Designing a small binder for the mercuric resistance operon regulatory protein

The target is the mercuric resistance operon regulatory protein of Gammaproteobacteria, or possibly one domain of it. Its sequence is: MHYTISEAGRRAGCPAVTIRYYERIGLLPQPARGTNGYRYYTGADVERLAFVVRARELGFGLSDIGELLALAAHHDQPCQAVDEKIAGQLAAVRERIEQLTALQARLERLQAACNGRHPIDQCGILAALSPEATTAGQ

The starting binder, a helical miniprotein of 94 residues, is: GDDRIRQKIEDFRKFVDFLLEEVEEDPDDPEQIREAQQALMSRAREIKANFGGSEKAKRMLRALAKSPEFQKLVKKLSPDDDDEFKEFFKDFLQ

In silico complex, binder last:
Amino acid sequence: MHYTISEAGRRAGCPAVTIRYYERIGLLPQPARGTNGYRYYTGADVERLAFVVRARELGFGLSDIGELLALAAHHDQPCQAVDEKIAGQLAAVRERIEQLTALQARLERLQAACNGRHPIDQCGILAALSPEATTAGQ
Amino acid sequence: GDDRIRQKIEDFRKFVDFLLEEVEEDPDDPEQIREAQQALMSRAREIKANFGGSEKAKRMLRALAKSPEFQKLVKKLSPDDDDEFKEFFKDFLQ
Repeated sequence: MHYTISEAGRRAGCPAVTIRYYERIGLLPQPARGTNGYRYYTGADVERLAFVVRARELGFGLSDIGELLALAAHHDQPCQAVDEKIAGQLAAVRERIEQLTALQARLERLQAACNGRHPIDQCGILAALSPEATTAGQ
Repeated sequence: GDDRIRQKIEDFRKFVDFLLEEVEEDPDDPEQIREAQQALMSRAREIKANFGGSEKAKRMLRALAKSPEFQKLVKKLSPDDDDEFKEFFKDFLQ
């Protein structure tokens, strides 16, 4: 079964322009062409593209995805390199969770600090955000 | 941390250059324009979702948004005023 670029893109969840970009930068091999000159893609090509799409969804950069594809082509290689890529991405996700958690706590404290009906010049939230308040606290 | 932000934004910059080249080769194909619009917005959303809290990423995204290549691309992809695509990227600097 052979697919056009549009059909391959729909099956893999990837716009055709992005497939062409991946081919341009060497992330994907150049596709075969039919006698009509159009690109065509096999089921194996669609599977490779879907792999790239899923890896991007997990937050891997294109360089890492290229390395993962190369590792997958050599099924007798040890999985340590894959484990290292996953560990790196997990660390990045944990860091982002910590940042968002800290932001949530900061906003909750600000919300608690100003819970009345006051004139705007007496609002604790706006005072806490003022540059003079930050400077004075030092 | 910083290397991942820098790498993601450089990949986005390369994608902008690629799209500009593609659009200039066939500037009047409305389906290619819509596809390019969606691909560009999807990439921008991904970066903001991953790095939206980083002041370094915000500075790098603002610099990219001001680049001649990016502004030329947005103008070519949205010749009409005030469409959804232009409104999305007006907020890109926020």

The site on the target includes a stretch running from P15 to R24 and a region around R56 and L62. All structures and binding outcomes here are computed predictions, and none is measured in a laboratory. Each design modifies the baseline, meaning the best design so far, and replacement positions always refer to the binder.

Q: E to R at position 22 removes a salt bridge to target R20, while R to K at position 43 keeps a positive charge against target R56. How does this design compare with the start?

A: It is predicted to bind far more weakly and is dropped. No reliable binding arrangement emerges, perhaps because both target arginines now face positive charges.

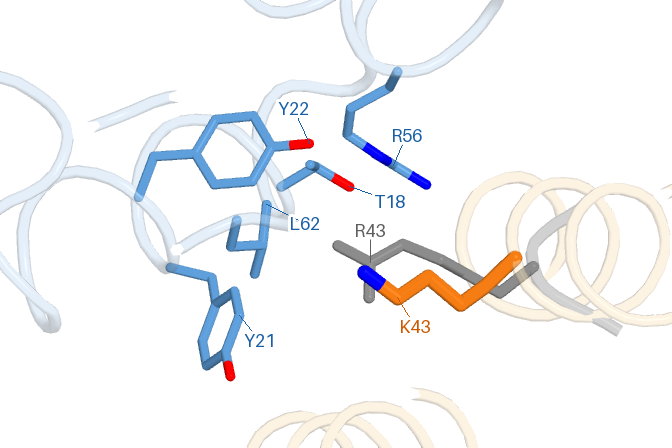
R to K at position 43 is shown with target Y21 and R56, the old side chain in gray, the new in orange and the target in blue. In every panel, a dashed line is a polar contact in that particular model; only those that persist from model to model count as bonds in the text.

Q: In the binder's first helix, D11 has a backbone hydrogen bond to target Y21, which K14 grazes. Are D to I at position 11 and K to P at position 14 harmful or helpful?

A: Very harmful, the prediction suggests, so neither stays. The binder's placement becomes uncertain. Proline may disrupt the helix, though its effect cannot be separated from the isoleucine's.

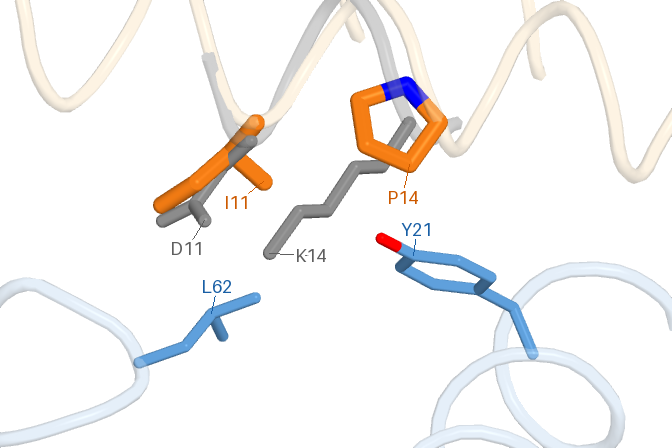
D to I at position 11 and K to P at position 14 appear with target Y21 and L62.

Q: Binder R43, in the second helix, presses against target R56, while V74, in the fourth, has no lasting contact. Briefly, what do R to E at position 43 and V to M at position 74 do to binding?

A: They improve predicted binding and form the new baseline. E43 makes a salt bridge with target R56, and binder A39 and E46 now rest against target P15 and R56 respectively. Since M74 stays unengaged, turning repulsion into attraction is the likelier cause.

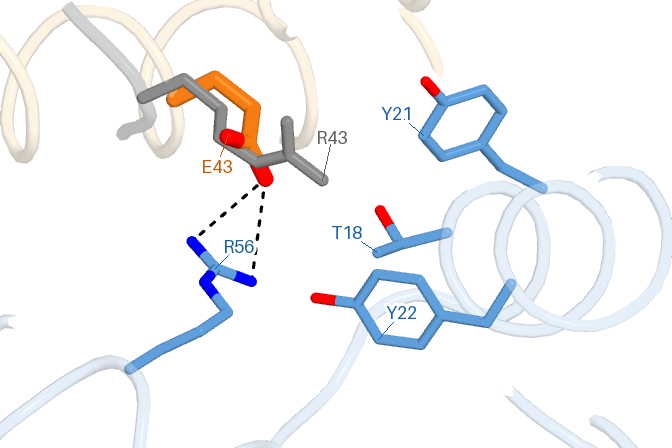
R to E at position 43 is drawn with target T18, Y21, Y22 and R56.

Q: In this baseline, binder K8 brushes target F60 and G61, and E35 brushes target A16 and V17. How does a design with K to I at position 8 and E to W at position 35 bind?

A: Far more weakly, by prediction, and it is discarded. The complex is too uncertain to read, but tryptophan may be too bulky for this spot.

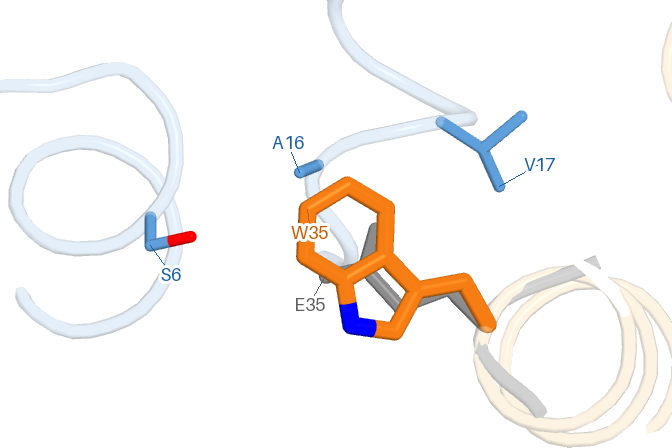
E to W at position 35 appears with target S6, A16 and V17.

Q: Binder K8 still skims target F60 and G61, and D11 lies against target L62. Do K to R at position 8 and D to E at position 11 harm or help?

A: They are predicted to help, and both join the baseline. E11 keeps the contact with target L62, hydrogen-bonds to its backbone and forms a salt bridge with target R56, plausibly through its longer reach. R8 also leans on R56 despite their like charges. Binder F15 gains contact with target T18, while E46 loses its salt bridge.

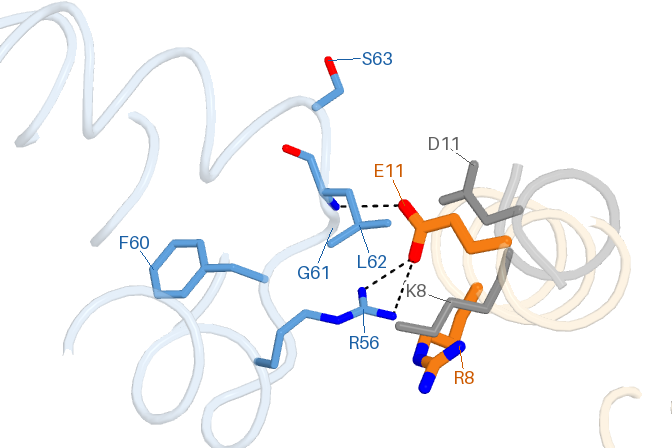
K to R at position 8 and D to E at position 11 are shown with target R56, F60, G61 and L62.

Q: Binder E22 and E35 both form salt bridges with target R20, and E35 also sits on target A16 and V17, hydrogen-bonding to the latter's backbone. What do E to Q at position 22 and E to R at position 35 do to binding?

A: They impair it in the model, and the baseline stands. Q22 hydrogen-bonds to target R20 and R35 to target S6, probably a poor exchange for the salt bridges and backbone bond.

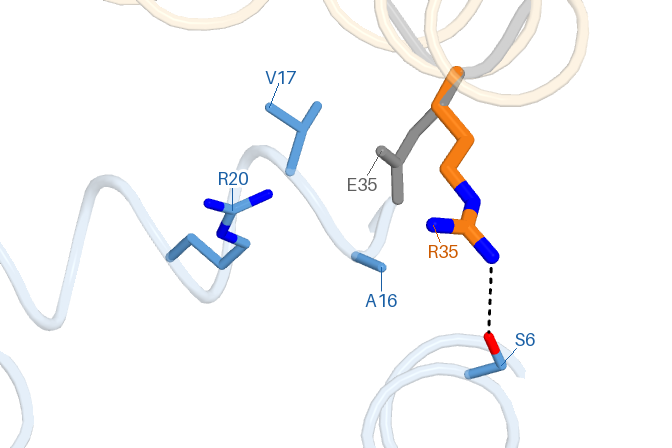
E to R at position 35 is drawn with target S6, V17 and R20.

Q: Binder F15 rests on target T18 and Y21, and A39 on target P15. How does binding compare after F to H at position 15 and A to S at position 39?

A: It is expected to be much weaker, so both are dropped. H15 retains only target Y21, and S39 hydrogen-bonds to target T18. This patch seems to prefer nonpolar packing to polar substitutes.

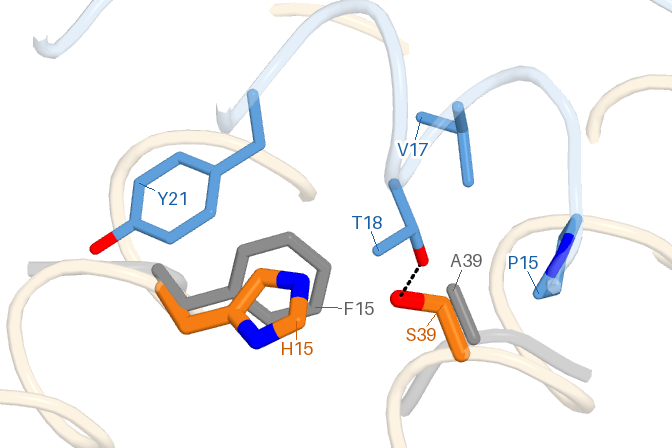
F to H at position 15 and A to S at position 39 appear with target P15, T18 and Y21.

Q: Binder Q38 has no regular partner, and A49 just reaches target R96. Are Q to E at position 38 and A to I at position 49 harmful or helpful?

A: Neither, apparently: predicted binding is about the same, and the baseline stays. Their contacts are unchanged, as fits peripheral positions.

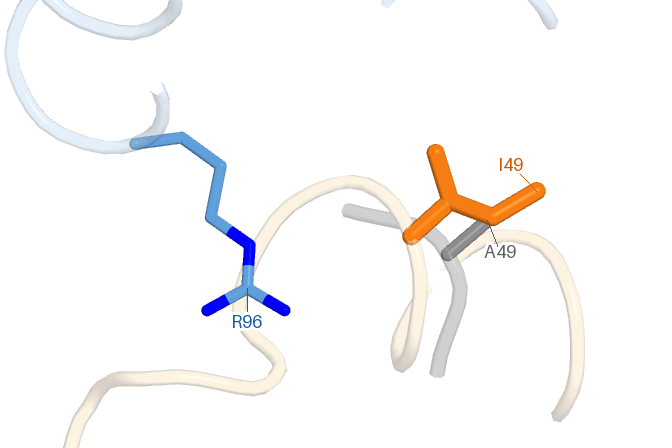
A to I at position 49 is shown with target R96.

Q: Binder F15 touches target T18 and Y21, and E35 engages target A16, V17 and R20. What do F to L at position 15 and E to V at position 35 do to binding?

A: They sharply impair predicted binding and are set aside. L15 keeps only target Y21, and V35 only target V17. Binder A39 leaves target P15, although R8 gains a bond to the target G59 backbone. Lost aromatic surface and lost polar bonds may both matter.

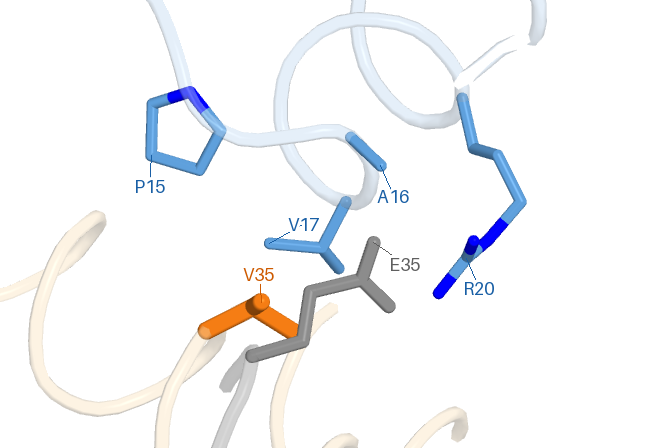
E to V at position 35 appears with target A16, V17 and R20.

Q: Binder E35 bonds to target R20 and the V17 backbone, while K48 grazes target R96. How does a design with E to D at position 35 and K to Q at position 48 bind?

A: About as the baseline does, by prediction, and it is not adopted. D35 gives up the salt bridge but nestles against target P15, A16 and V17, bonding to the backbones of A16 and V17. Binder E22 also gains contact with target V17, and Q48 stays marginal. Gains and losses may cancel.

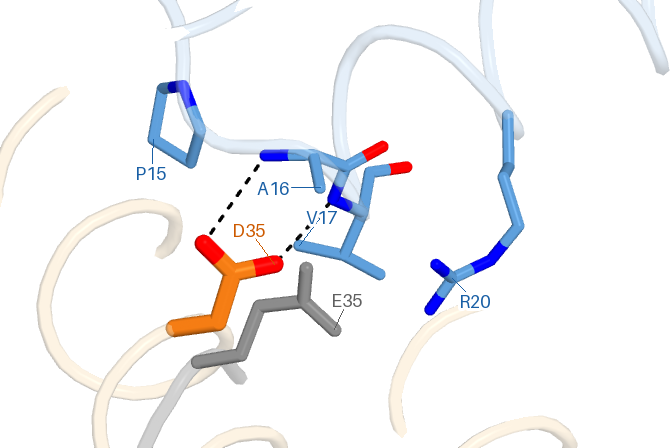
E to D at position 35 is drawn with target P15, A16, V17 and R20.

Q: Binder L19 lies against target V17, and A39 against target P15. Do L to I at position 19 and A to L at position 39 harm or help?

A: They greatly harm modelled binding and are discarded. No dependable complex results. Leucine may overfill alanine's space, or isoleucine's branching may disturb the fit.

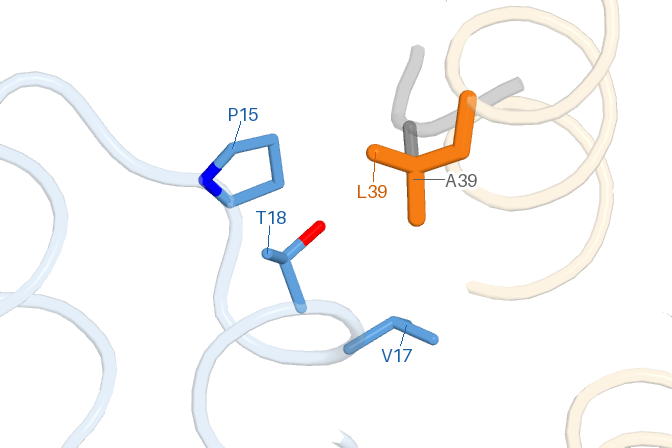
A to L at position 39 appears with target P15, V17 and T18.

Q: Binder F18 spreads across target V17, R20, Y21 and R24, while A49 skims target R96. Briefly, how do F to D at position 18 and A to Q at position 49 affect binding?

A: They severely impair it in the prediction, and neither is kept. The binder finds no clear placement, plausibly because a small charged group cannot replace the ring's broad packing.

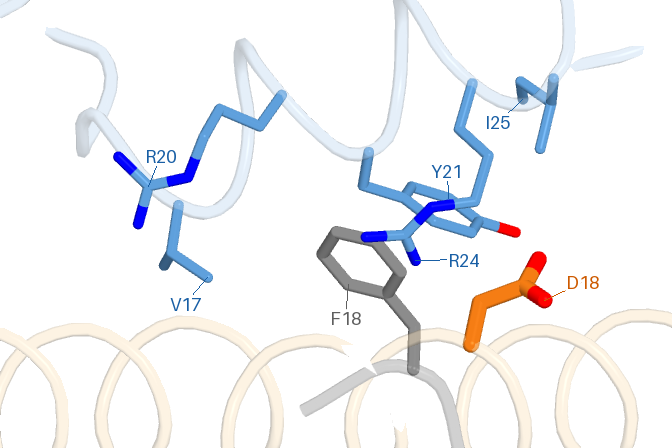
F to D at position 18 is shown with target V17, R20, Y21 and R24.

Q: Binder E35 holds target A16, V17 and R20, and A49 hardly meets target R96. How does binding compare after E to W at position 35 and A to I at position 49?

A: It is computed to be far weaker, so the baseline remains. W35 touches only target A16, and binder F15 loses target T18. Because I49 is tolerated in an earlier design, the likely cause is tryptophan, which lacks the acid's polar bonds.

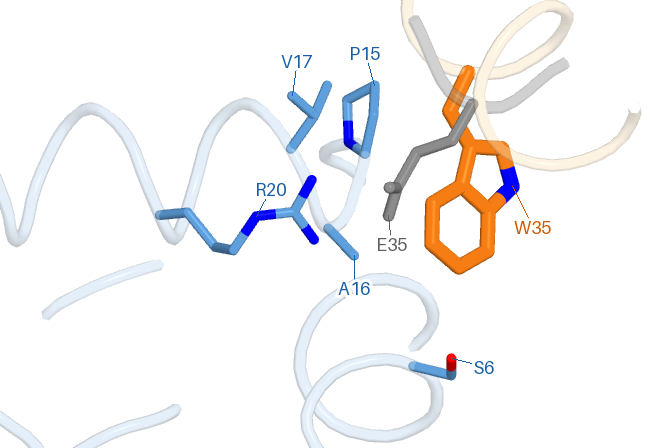
E to W at position 35 is drawn with target P15, A16, V17 and R20.

Q: Binder E22 pairs with target R20, and F51 brushes target R96. Are E to P at position 22 and F to K at position 51 harmful or helpful?

A: Harmful, according to the model, and both are dropped. Neither new residue holds a target contact. Binder F15 and L19 lose target T18 and V17 respectively, while R8 picks up target G59. Besides removing the salt bridge, proline may distort the first helix.

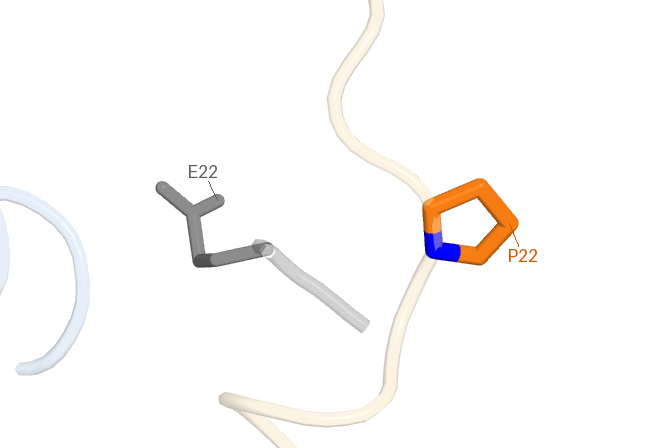
E to P at position 22 is shown with the old binder overlaid on the new pose.

Q: Binder E35 engages target A16, V17 and R20, while E46 leans on target R56 without a salt bridge. What do E to D at position 35 and E to Q at position 46 do to binding?

A: They improve predicted binding and enter the baseline. D35 again fits against target P15 and bonds to the A16 and V17 backbones, as aspartate often does at the start of a helix. Q46 still leans on target R56. The earlier D35 design shows no gain, so Q46 or the combination may be responsible, though the contacts do not explain how.

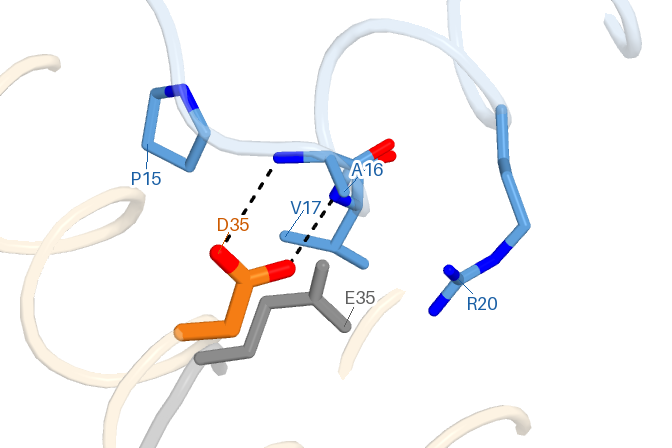
E to D at position 35 appears with target P15, A16, V17 and R20.

Q: Binder E11 bonds to target R56 and the L62 backbone, while S54, in a loop, has no stable partner. How does a design with E to D at position 11 and S to Q at position 54 bind?

A: More weakly than the baseline, by prediction, so it is dropped. D11 still touches target L62 but makes neither bond, and Q54 stays unengaged. Aspartate seems too short here.

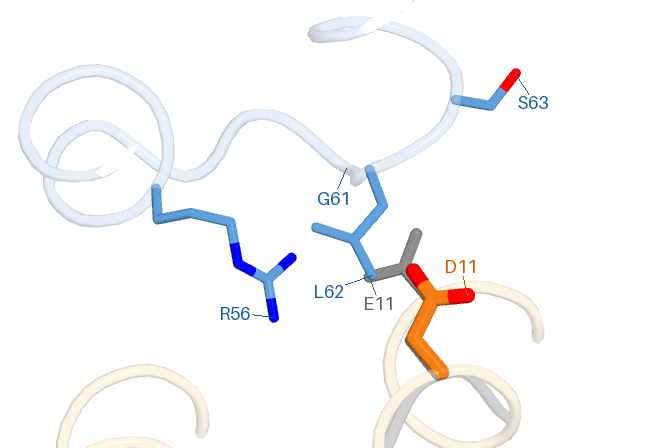
E to D at position 11 is drawn with target R56 and L62.

Q: Binder E11 links target R56 and L62, and E21 forms a salt bridge with target R24. Do E to Y at position 11 and E to R at position 21 harm or help?

A: They harm expected binding and are not kept. Y11 lies against target Y21, R56 and L62, binder R21 has no lasting contact, and R8 slips off target R56. The added packing apparently cannot repay the lost polar bonds.

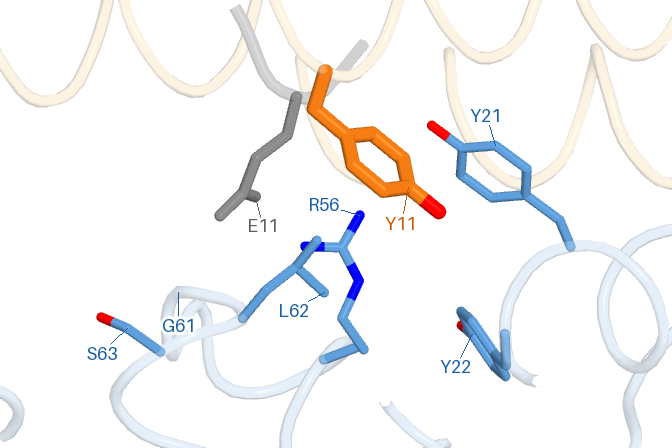
E to Y at position 11 appears with target Y21, R56 and L62.

Q: Binder F15 covers target T18 and Y21, and F18 covers target R20, Y21 and R24. Briefly, how do F to M at position 15 and F to Y at position 18 affect binding?

A: They impair it in the model, leaving the baseline unchanged. Y18 keeps the ring's contacts and adds target V17, but M15 loses target T18. Binder D35 loosens its hold on target A16 and V17, and A39 leaves target P15, suggesting that the phenylalanines help seat the second helix.

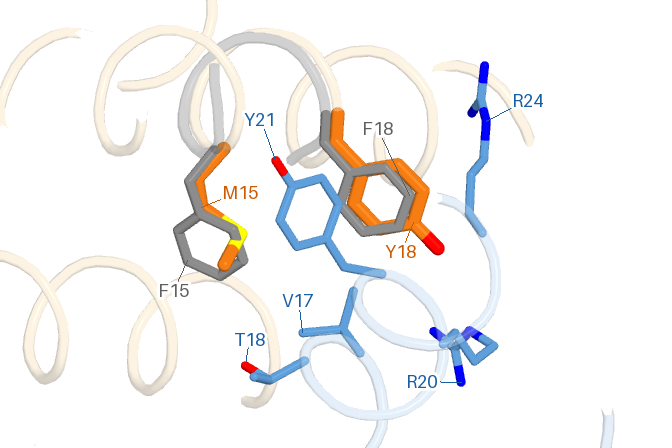
F to M at position 15 and F to Y at position 18 are shown with target V17, T18, Y21 and R24.

Q: Binder R4 hydrogen-bonds to target Q89, and E11 bonds to target R56 and L62. How does binding compare after R to L at position 4 and E to K at position 11?

A: It is predicted to be far weaker, and both are discarded. The complex becomes uncertain. Lysine probably repels target R56, and losing the hydrogen bond at position 4 may add to the cost.

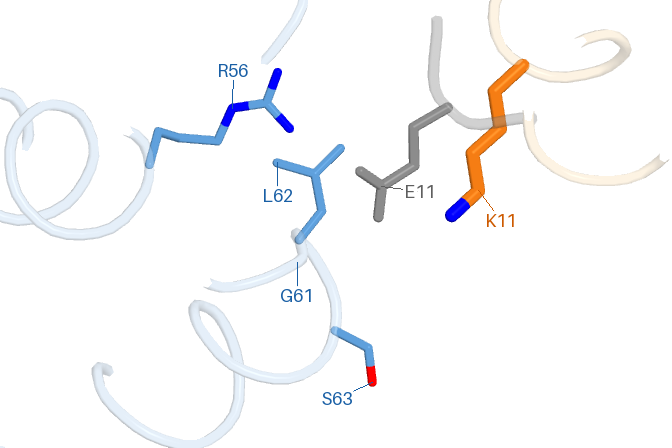
E to K at position 11 is drawn with target R56 and L62.

The best design overall is predicted to bind far better than the start. It carries K to R at position 8, D to E at position 11, E to D at position 35, R to E at position 43, E to Q at position 46 and V to M at position 74.

Its sequence is: GDDRIRQRIEEFRKFVDFLLEEVEEDPDDPEQIRDAQQALMSEARQIKANFGGSEKAKRMLRALAKSPEFQKLMKKLSPDDDDEFKEFFKDFLQ

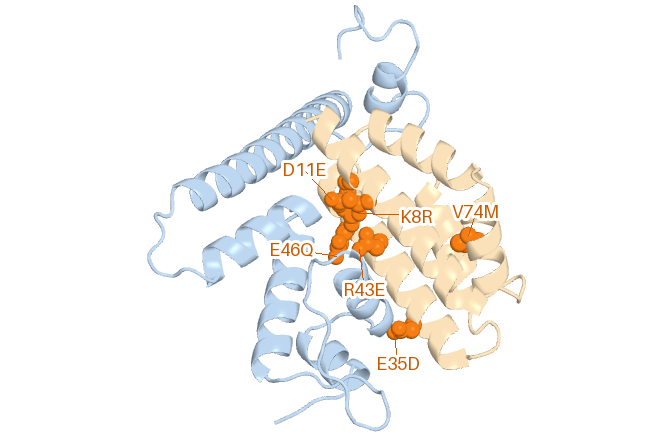
The whole final complex shows the target in pale blue and the binder in pale orange, with side chains that differ from the start as orange spheres.

For this target, the predictions favor a nonpolar center bordered by acids, carried on the binder's first two helices. Because the replacements come in pairs, each position's preference is an inference. The center has phenylalanines at positions 15 and 18 around target Y21, leucine at 19 on target V17, and a small alanine at 39 against target P15.

Around it, the predictions favor glutamates at positions 11 and 43 for target R56, at 21 for target R24 and at 22 for target R20. Position 11 seems to need glutamate's length, whereas 35 accepts either acid to bond with the target backbone near V17. Binder R8 and Q46 lie against target R56, and R4 reaches target Q89. The changes to avoid are positive charges in place of these acids, proline in the first helix, loss of either phenylalanine, and bulky side chains at positions 35 or 39.